Side-chain substitutions in a minibinder against an EscE/YscE/SsaE co-chaperone

The target was an EscE/YscE/SsaE family type III secretion system needle protein co-chaperone from Chromatiaceae.

Target sequence: MTEHHQDQDEPWFEIERRLRDDDEGRERDALQQRLEEAARAVKRQMDVGVSPAEFGGLQAIHQGLEAGIDVIQRVWRVHHPRA

Starting binder sequence: MKLSELYLVLREALGSPGDALFIALQAIKKMAEKSGSSVDKEAAIKALEKIRDRGYASEEDVKSAVRFVRESQ

Modelled complex:
């Protein structure tokens, strides 16, 4: 037993449900586009010529946004393995 | 990188605190795995409690996120 229970009344994140119901990938694509726009904005800030400490912070956020896109894709794919 | 900083960027991008919390937590987990480490659950919960205390997300959204952290590997 790796978990002590799965409780149907426990709140789950609504985004996960939306991605499961997203047969055509419309929600996946919309979420990805929003994160890509945020990543471009962060990249523009990095390109302004910030301090090394500020650059490191922005780079970490950019990497987090890239990881977030990967999460969206993976969650969608888990529920749509033949698409 | 701090969970709260990523969360705020994601909330602005996604427009939903719940969406932002889910993505932020999963992204931090993925980044930790990539570097060969694991997520510090206690630190994550404290960051989530700070997000709640600052009013950045509802108590219900933070409660769900804390449960997710506690129940994950």
């Amino acid at each position: 037993m790796t978990e002590h229970h799965q409780d149907q009344d426990e709140p789950w994140f609504e985004i996960e449900r939306r991605l499961r119901d997203d047969d055509e990938g419309r929600e996946r694509d919309a979420l990805q586009q929003r994160l890509e726009e945020a990543a471009r904005a962060v990249k523009r800030q990095m390109d302004v010529g910030v301090s090394p400490a500020e650059f490191g912070g922005l780079q970490a956020i950019h990497q987090g946004l890239e990881a977030g896109i990967d999460v969206i894709q993976r969650v969608w794919r888990v529920h749509h393995p033949r698409a | 990188m701090k969970l709260s900083e990523l969360y705020l960027v994601l909330r602005e991008a996604l427009g939903s605190p719940g969406d932002a919390l889910f993505i932020a937590l999963q992204a931090i987990k993925k980044m930790a795995e990539k570097s060969g480490s694991s997520v510090d659950k206690e630190a994550a919960i404290k960051a989530l409690e700070k997000i709640r205390d600052r009013g950045y997300a509802s108590e219900e959204d933070v409660k769900s996120a804390v449960r997710f952290v506690r129940e994950s590997q």

All structures and effects described here were computed, and none was measured at the bench.

1. The first mutant carried A13→Q in helix 1 of the binder, where alanine had only grazed target residues R34, L35 and A38. Predicted affinity decreased. The glutamine lay against target R34 and A38 and formed a hydrogen bond to the backbone of R34. These new contacts did not explain the loss, though partly burying a polar amide may have cost more than the bond repaid. Alanine was retained.

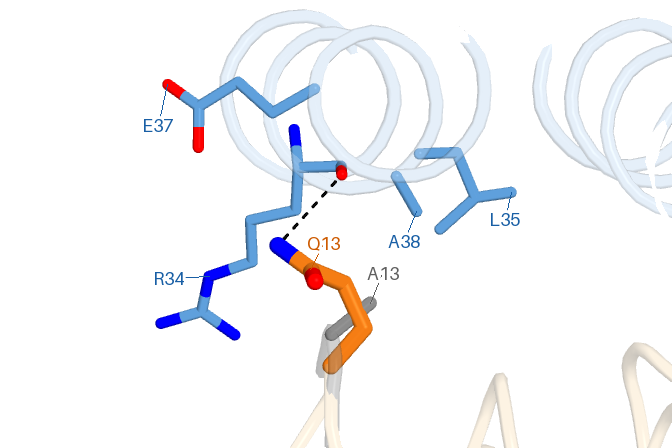
A13→Q, with the old side chain in gray, the new one in orange, and target residues R34, L35, E37 and A38 in blue. The close-ups each come from a single predicted structure, whose polar contacts are dashed; a bond that most other predictions lack is treated as absent in the text.

2. The substitution K34→R changed a lysine in binder helix 2 that had made no lasting contact with the target. The modelled interface improved. Arginine formed a salt bridge with target D70, probably because its longer reach and broad guanidinium group made the carboxylate easier to engage. This mutant became the parent sequence, the design on which later substitutions were made and against which they were judged.

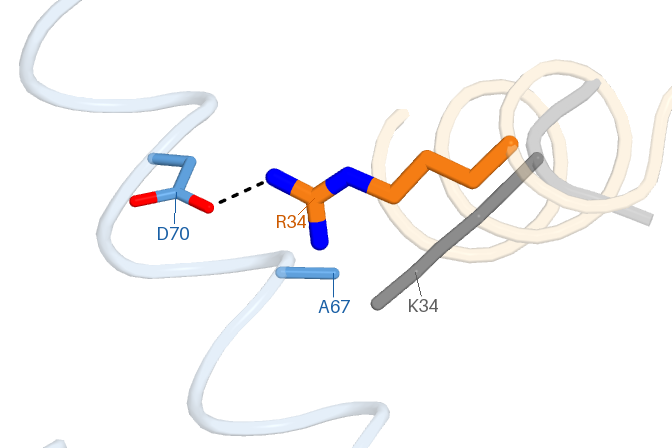
K34→R on the binder, shown with target A67 and D70.

3. In binder helix 4, A65→E replaced an alanine that had been in faint contact with target F13. Predicted affinity fell sharply. The glutamate found no stable partner, and two neighbouring contacts disappeared: binder R67 with target W12, and binder F68 with target F13. Binder R52 met W12 instead. A larger, charged side chain seems to have disturbed the way helix 4 sat against this aromatic target loop, and it was not kept.

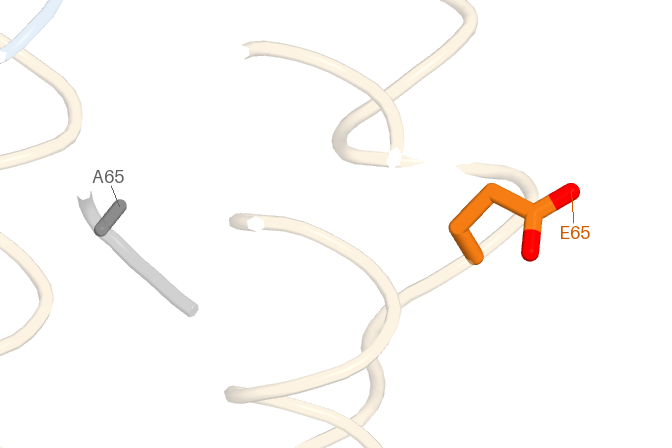
A65→E, with the previous binder superimposed on the new pose and no target residue near enough to draw.

4. Binder L14, in helix 1, had rested against target R34 and L35 and made a backbone hydrogen bond to that arginine. The substitution L14→S was predicted to diminish binding. Serine preserved the hydrogen bond, which did not require a particular side chain, but lost the packing. Leucine's nonpolar bulk therefore appeared to make its own contribution, and it stayed in the parent sequence.

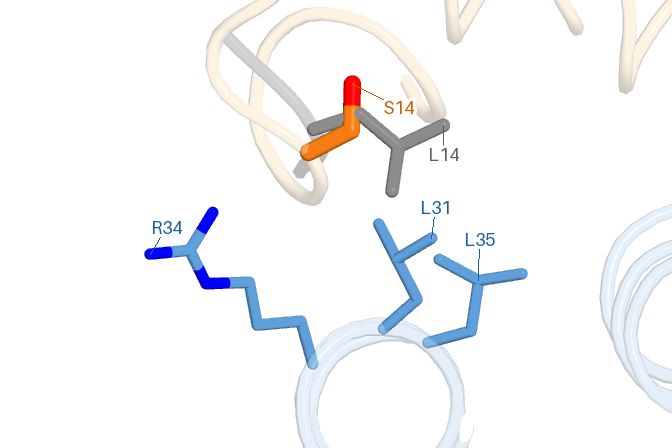
L14→S beside target residues L31, R34 and L35.

5. The next mutant, A27→T, altered a helix 2 alanine that had sat against target A67. The modelled interface deteriorated. Threonine touched target G64 instead, while binder L10 lost contact with target L65 and binder M31 with target Q63 and G64. Alanine and glycine let helices approach closely, so a branched side chain here probably pushed the surfaces out of register. The substitution was dropped.

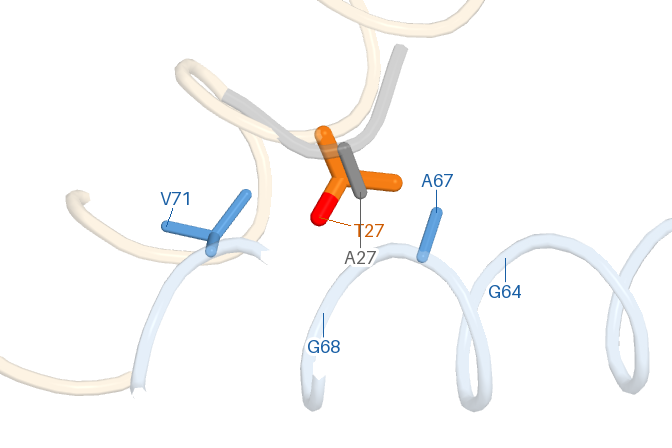
A27→T opposite target G64, A67, G68 and V71.

6. With Q26→E, an acid replaced a helix 2 amide that had contacted target V71. Predicted affinity rose. Glutamate, nearly identical to glutamine in shape, kept the V71 contact and added a salt bridge to target R74. The likely benefit was a complementary charge gained without any sacrifice of packing. The parent sequence now carried both K34→R and Q26→E.

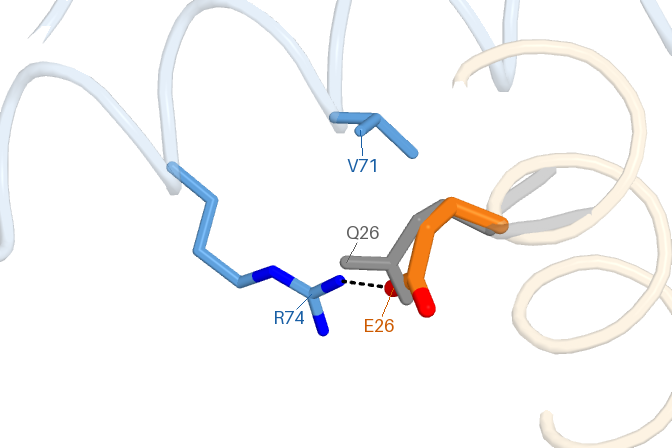
Q26→E with target residues V71 and R74.

7. The substitution F68→E was made in helix 4, where the binder's phenylalanine had leaned on target F13. There was a large decrease in predicted affinity. Glutamate made no persistent contact with the target, and although binder S64 now met F13, a small polar residue was presumably a poor replacement for an aromatic ring covering a hydrophobic surface. Binder F68 was retained.

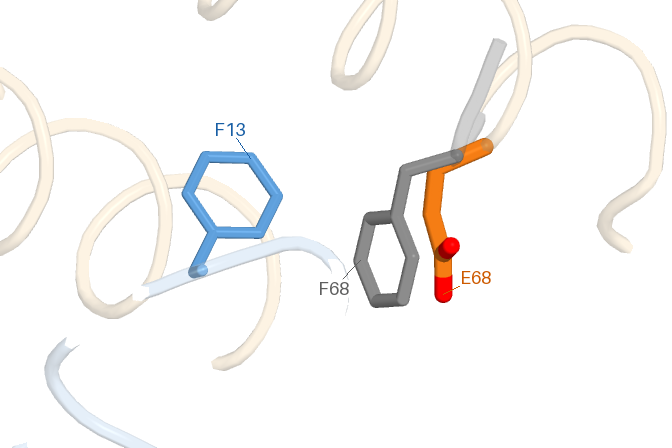
F68→E shown with target F13.

8. In helix 2, M31→I exchanged a methionine that had stretched across target Q63, G64 and A67. Predicted affinity was essentially unchanged. The shorter, branched isoleucine reached only A67, which suggested that the contacts with Q63 and G64 contributed little by themselves. With no gain from the exchange, methionine stayed.

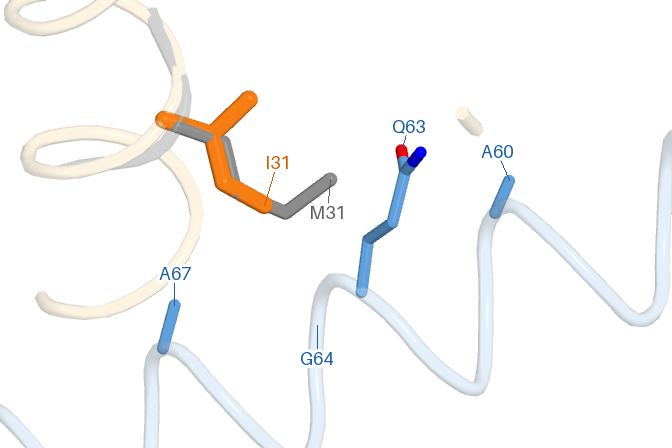
M31→I alongside target A60, Q63, G64 and A67.

9. The mutant A27→M returned to the helix 2 alanine facing target A67. The modelled interface deteriorated severely. Methionine contacted target A67 and V71, but binder L10 separated from target L35 and L65, and binder I23 from target G68. As with threonine, added volume at this position cost contacts elsewhere, consistent with a wedge between closely fitted helices. Alanine, the smallest of the three residues, remained.

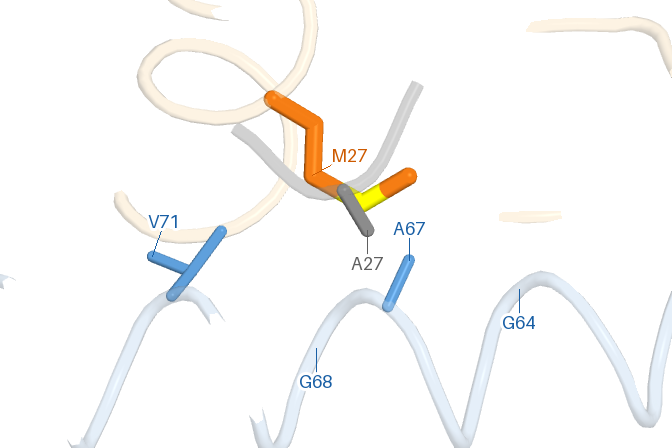
A27→M with target residues G64, A67, G68 and V71.

10. The substitution K30→R involved a helix 2 lysine that, in the parent sequence, touched target D70 and lay near the like charge of target R74. Predicted affinity held steady. Arginine contacted target A67, D70 and R74 and formed a salt bridge with D70, but its positive charge was still close to R74. Attraction and repulsion may have offset each other, or D70 may already have been well served by binder R34. Lysine was kept.

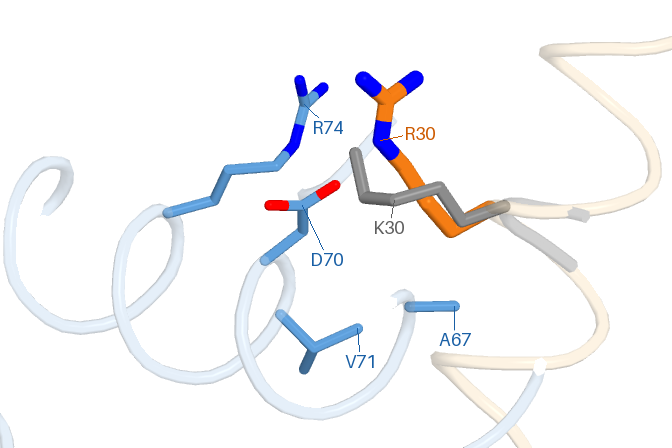
K30→R among target A67, D70, V71 and R74.

11. In helix 4, R67→E reversed the charge of a residue that had lain against target W12. The modelled interface was neither better nor worse. Glutamate also lay against W12, so this contact probably relied more on the carbon stem common to both side chains than on charge. The parent sequence kept its arginine.

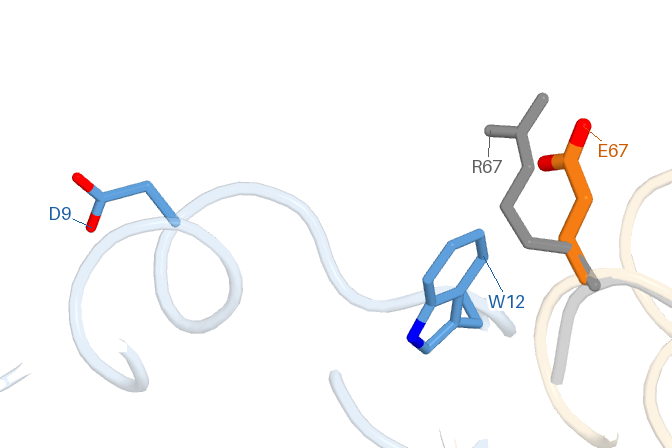
R67→E near target residues D9 and W12.

12. The mutant R34→Y replaced the binder's helix 2 arginine, which had formed a salt bridge with target D70. No appreciable change in predicted affinity followed. Tyrosine made a hydrogen bond to the same aspartate. Since arginine and tyrosine both engaged D70 and the original lysine had not, a polar group that reached the carboxylate seemed more important than positive charge itself. Arginine was carried forward.

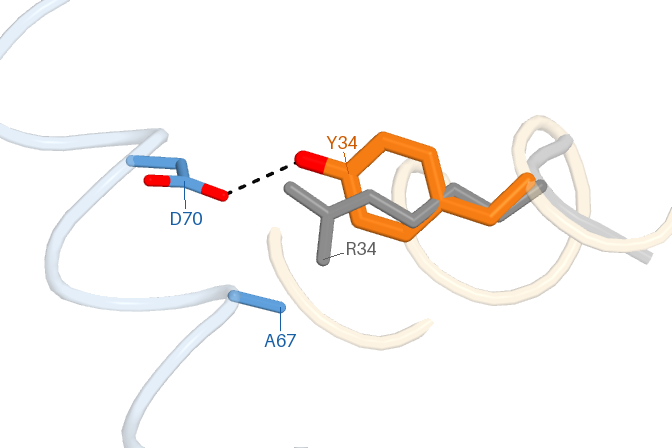
R34→Y on the binder, shown with target A67 and D70.

13. The substitution K30→Q removed the charge from the helix 2 lysine that touched target D70 near target R74. Predicted affinity stayed about level. Glutamine formed a hydrogen bond with D70, and the close pairing of like charges was gone. Lysine, arginine and glutamine thus performed alike, suggesting a tolerant position where no single polar interaction dominated. The parent sequence was left as it was.

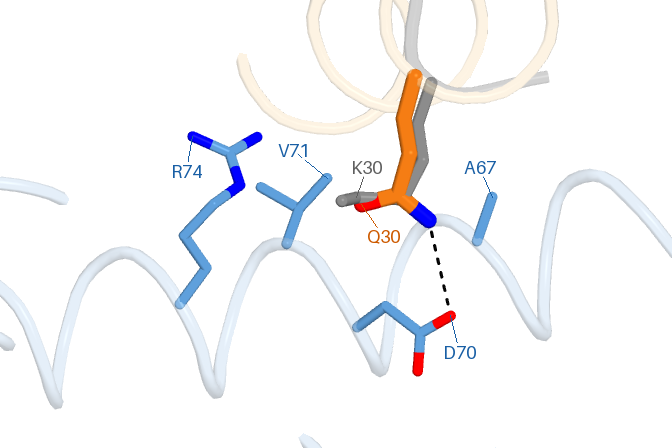
K30→Q beside target A67, D70, V71 and R74.

14. With L21→A, a helix 2 leucine that had only brushed target F13 was cut back to a methyl group. This was predicted to diminish binding greatly. Alanine had no consistent contact with the target, but losing so marginal a contact hardly explained the size of the effect. Leucine may instead have supported the binder's own fold and so positioned other interface residues. It was retained.

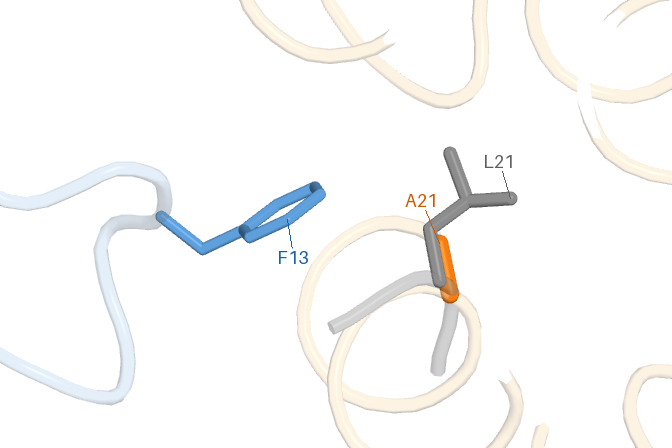
L21→A with target residue F13.

15. The mutant D19→E lengthened a helix 2 aspartate that had contacted target I15 and formed a salt bridge with target R18. Predicted affinity fell steeply. Glutamate kept both interactions, yet the surrounding contacts were rearranged. Binder F22 lost target F13 and E16, binder F68 also lost F13, and binder L21, F22 and A65 met target W12. Accommodating one extra methylene may have shifted the target loop away from its favoured packing, even though the charge was conserved. Aspartate stayed.

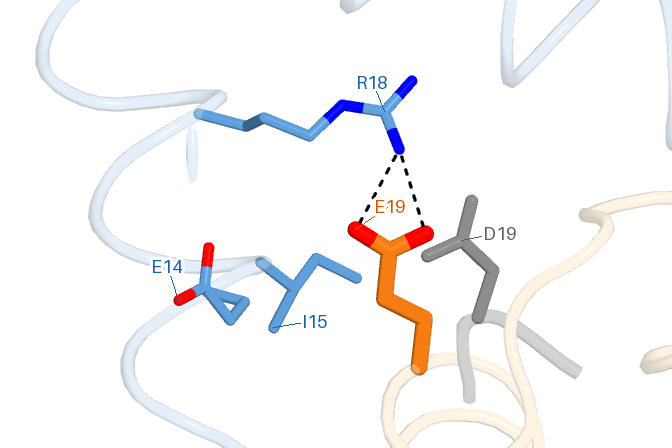
D19→E next to target E14, I15 and R18.

16. The substitution F22→Y added a hydroxyl to a helix 2 ring that had contacted target F13, I15, E16 and V75. Predicted affinity remained much the same. Tyrosine kept the contacts with F13 and I15 but not those with E16 and V75, so aromatic packing against the first pair was probably the more important part. Phenylalanine was kept.

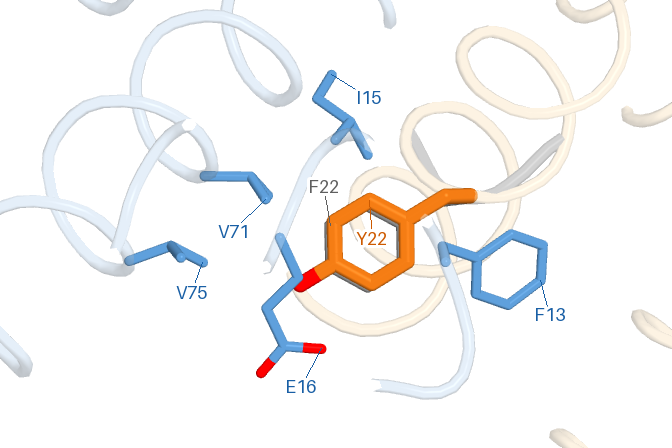
F22→Y surrounded by target F13, I15, E16, V71 and V75.

The best design overall was the starting binder with Q26→E and K34→R. Its predicted affinity was higher than that of the start, and its interface was modelled with confidence.

Final binder sequence: MKLSELYLVLREALGSPGDALFIALEAIKKMAERSGSSVDKEAAIKALEKIRDRGYASEEDVKSAVRFVRESQ

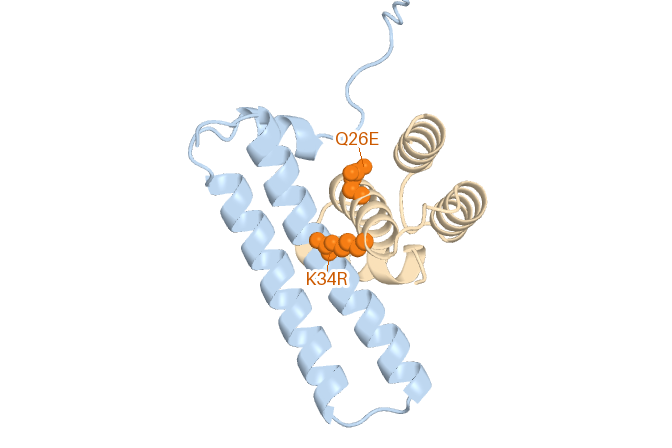
The whole final complex, with the target in pale blue, the binder in pale orange, and the substituted binder side chains E26 and R34 as orange spheres.

Taken together, the predictions favoured a close-fitting nonpolar core with polar partners along its edge. In the final model, binder M1, L6, V9, L10, I23, A27 and M31 covered the target's helical surface from A60 to I72, although only positions 27 and 31 in this group were varied. Position 27 did best with alanine, whereas position 31 accepted either methionine or isoleucine. Binder position 14 favoured leucine against target L35. Target F13 was best served by aromatic rings, with phenylalanine at binder position 68 and phenylalanine or tyrosine at position 22.

The predicted gains came from an acid at binder position 26, facing target R74, and a long hydrogen-bond donor at binder position 34, reaching target D70. Binder position 19 favoured the short acid aspartate for its salt bridge with target R18, while positions 30 and 67 tolerated the polar alternatives tried. The models disfavoured added bulk at binder position 27, glutamine at 13, glutamate at 19, 65 or 68, and shortening of the leucines at 14 and 21. Against this target, they rewarded side chains that engaged D70 and R74 while leaving the existing packing undisturbed.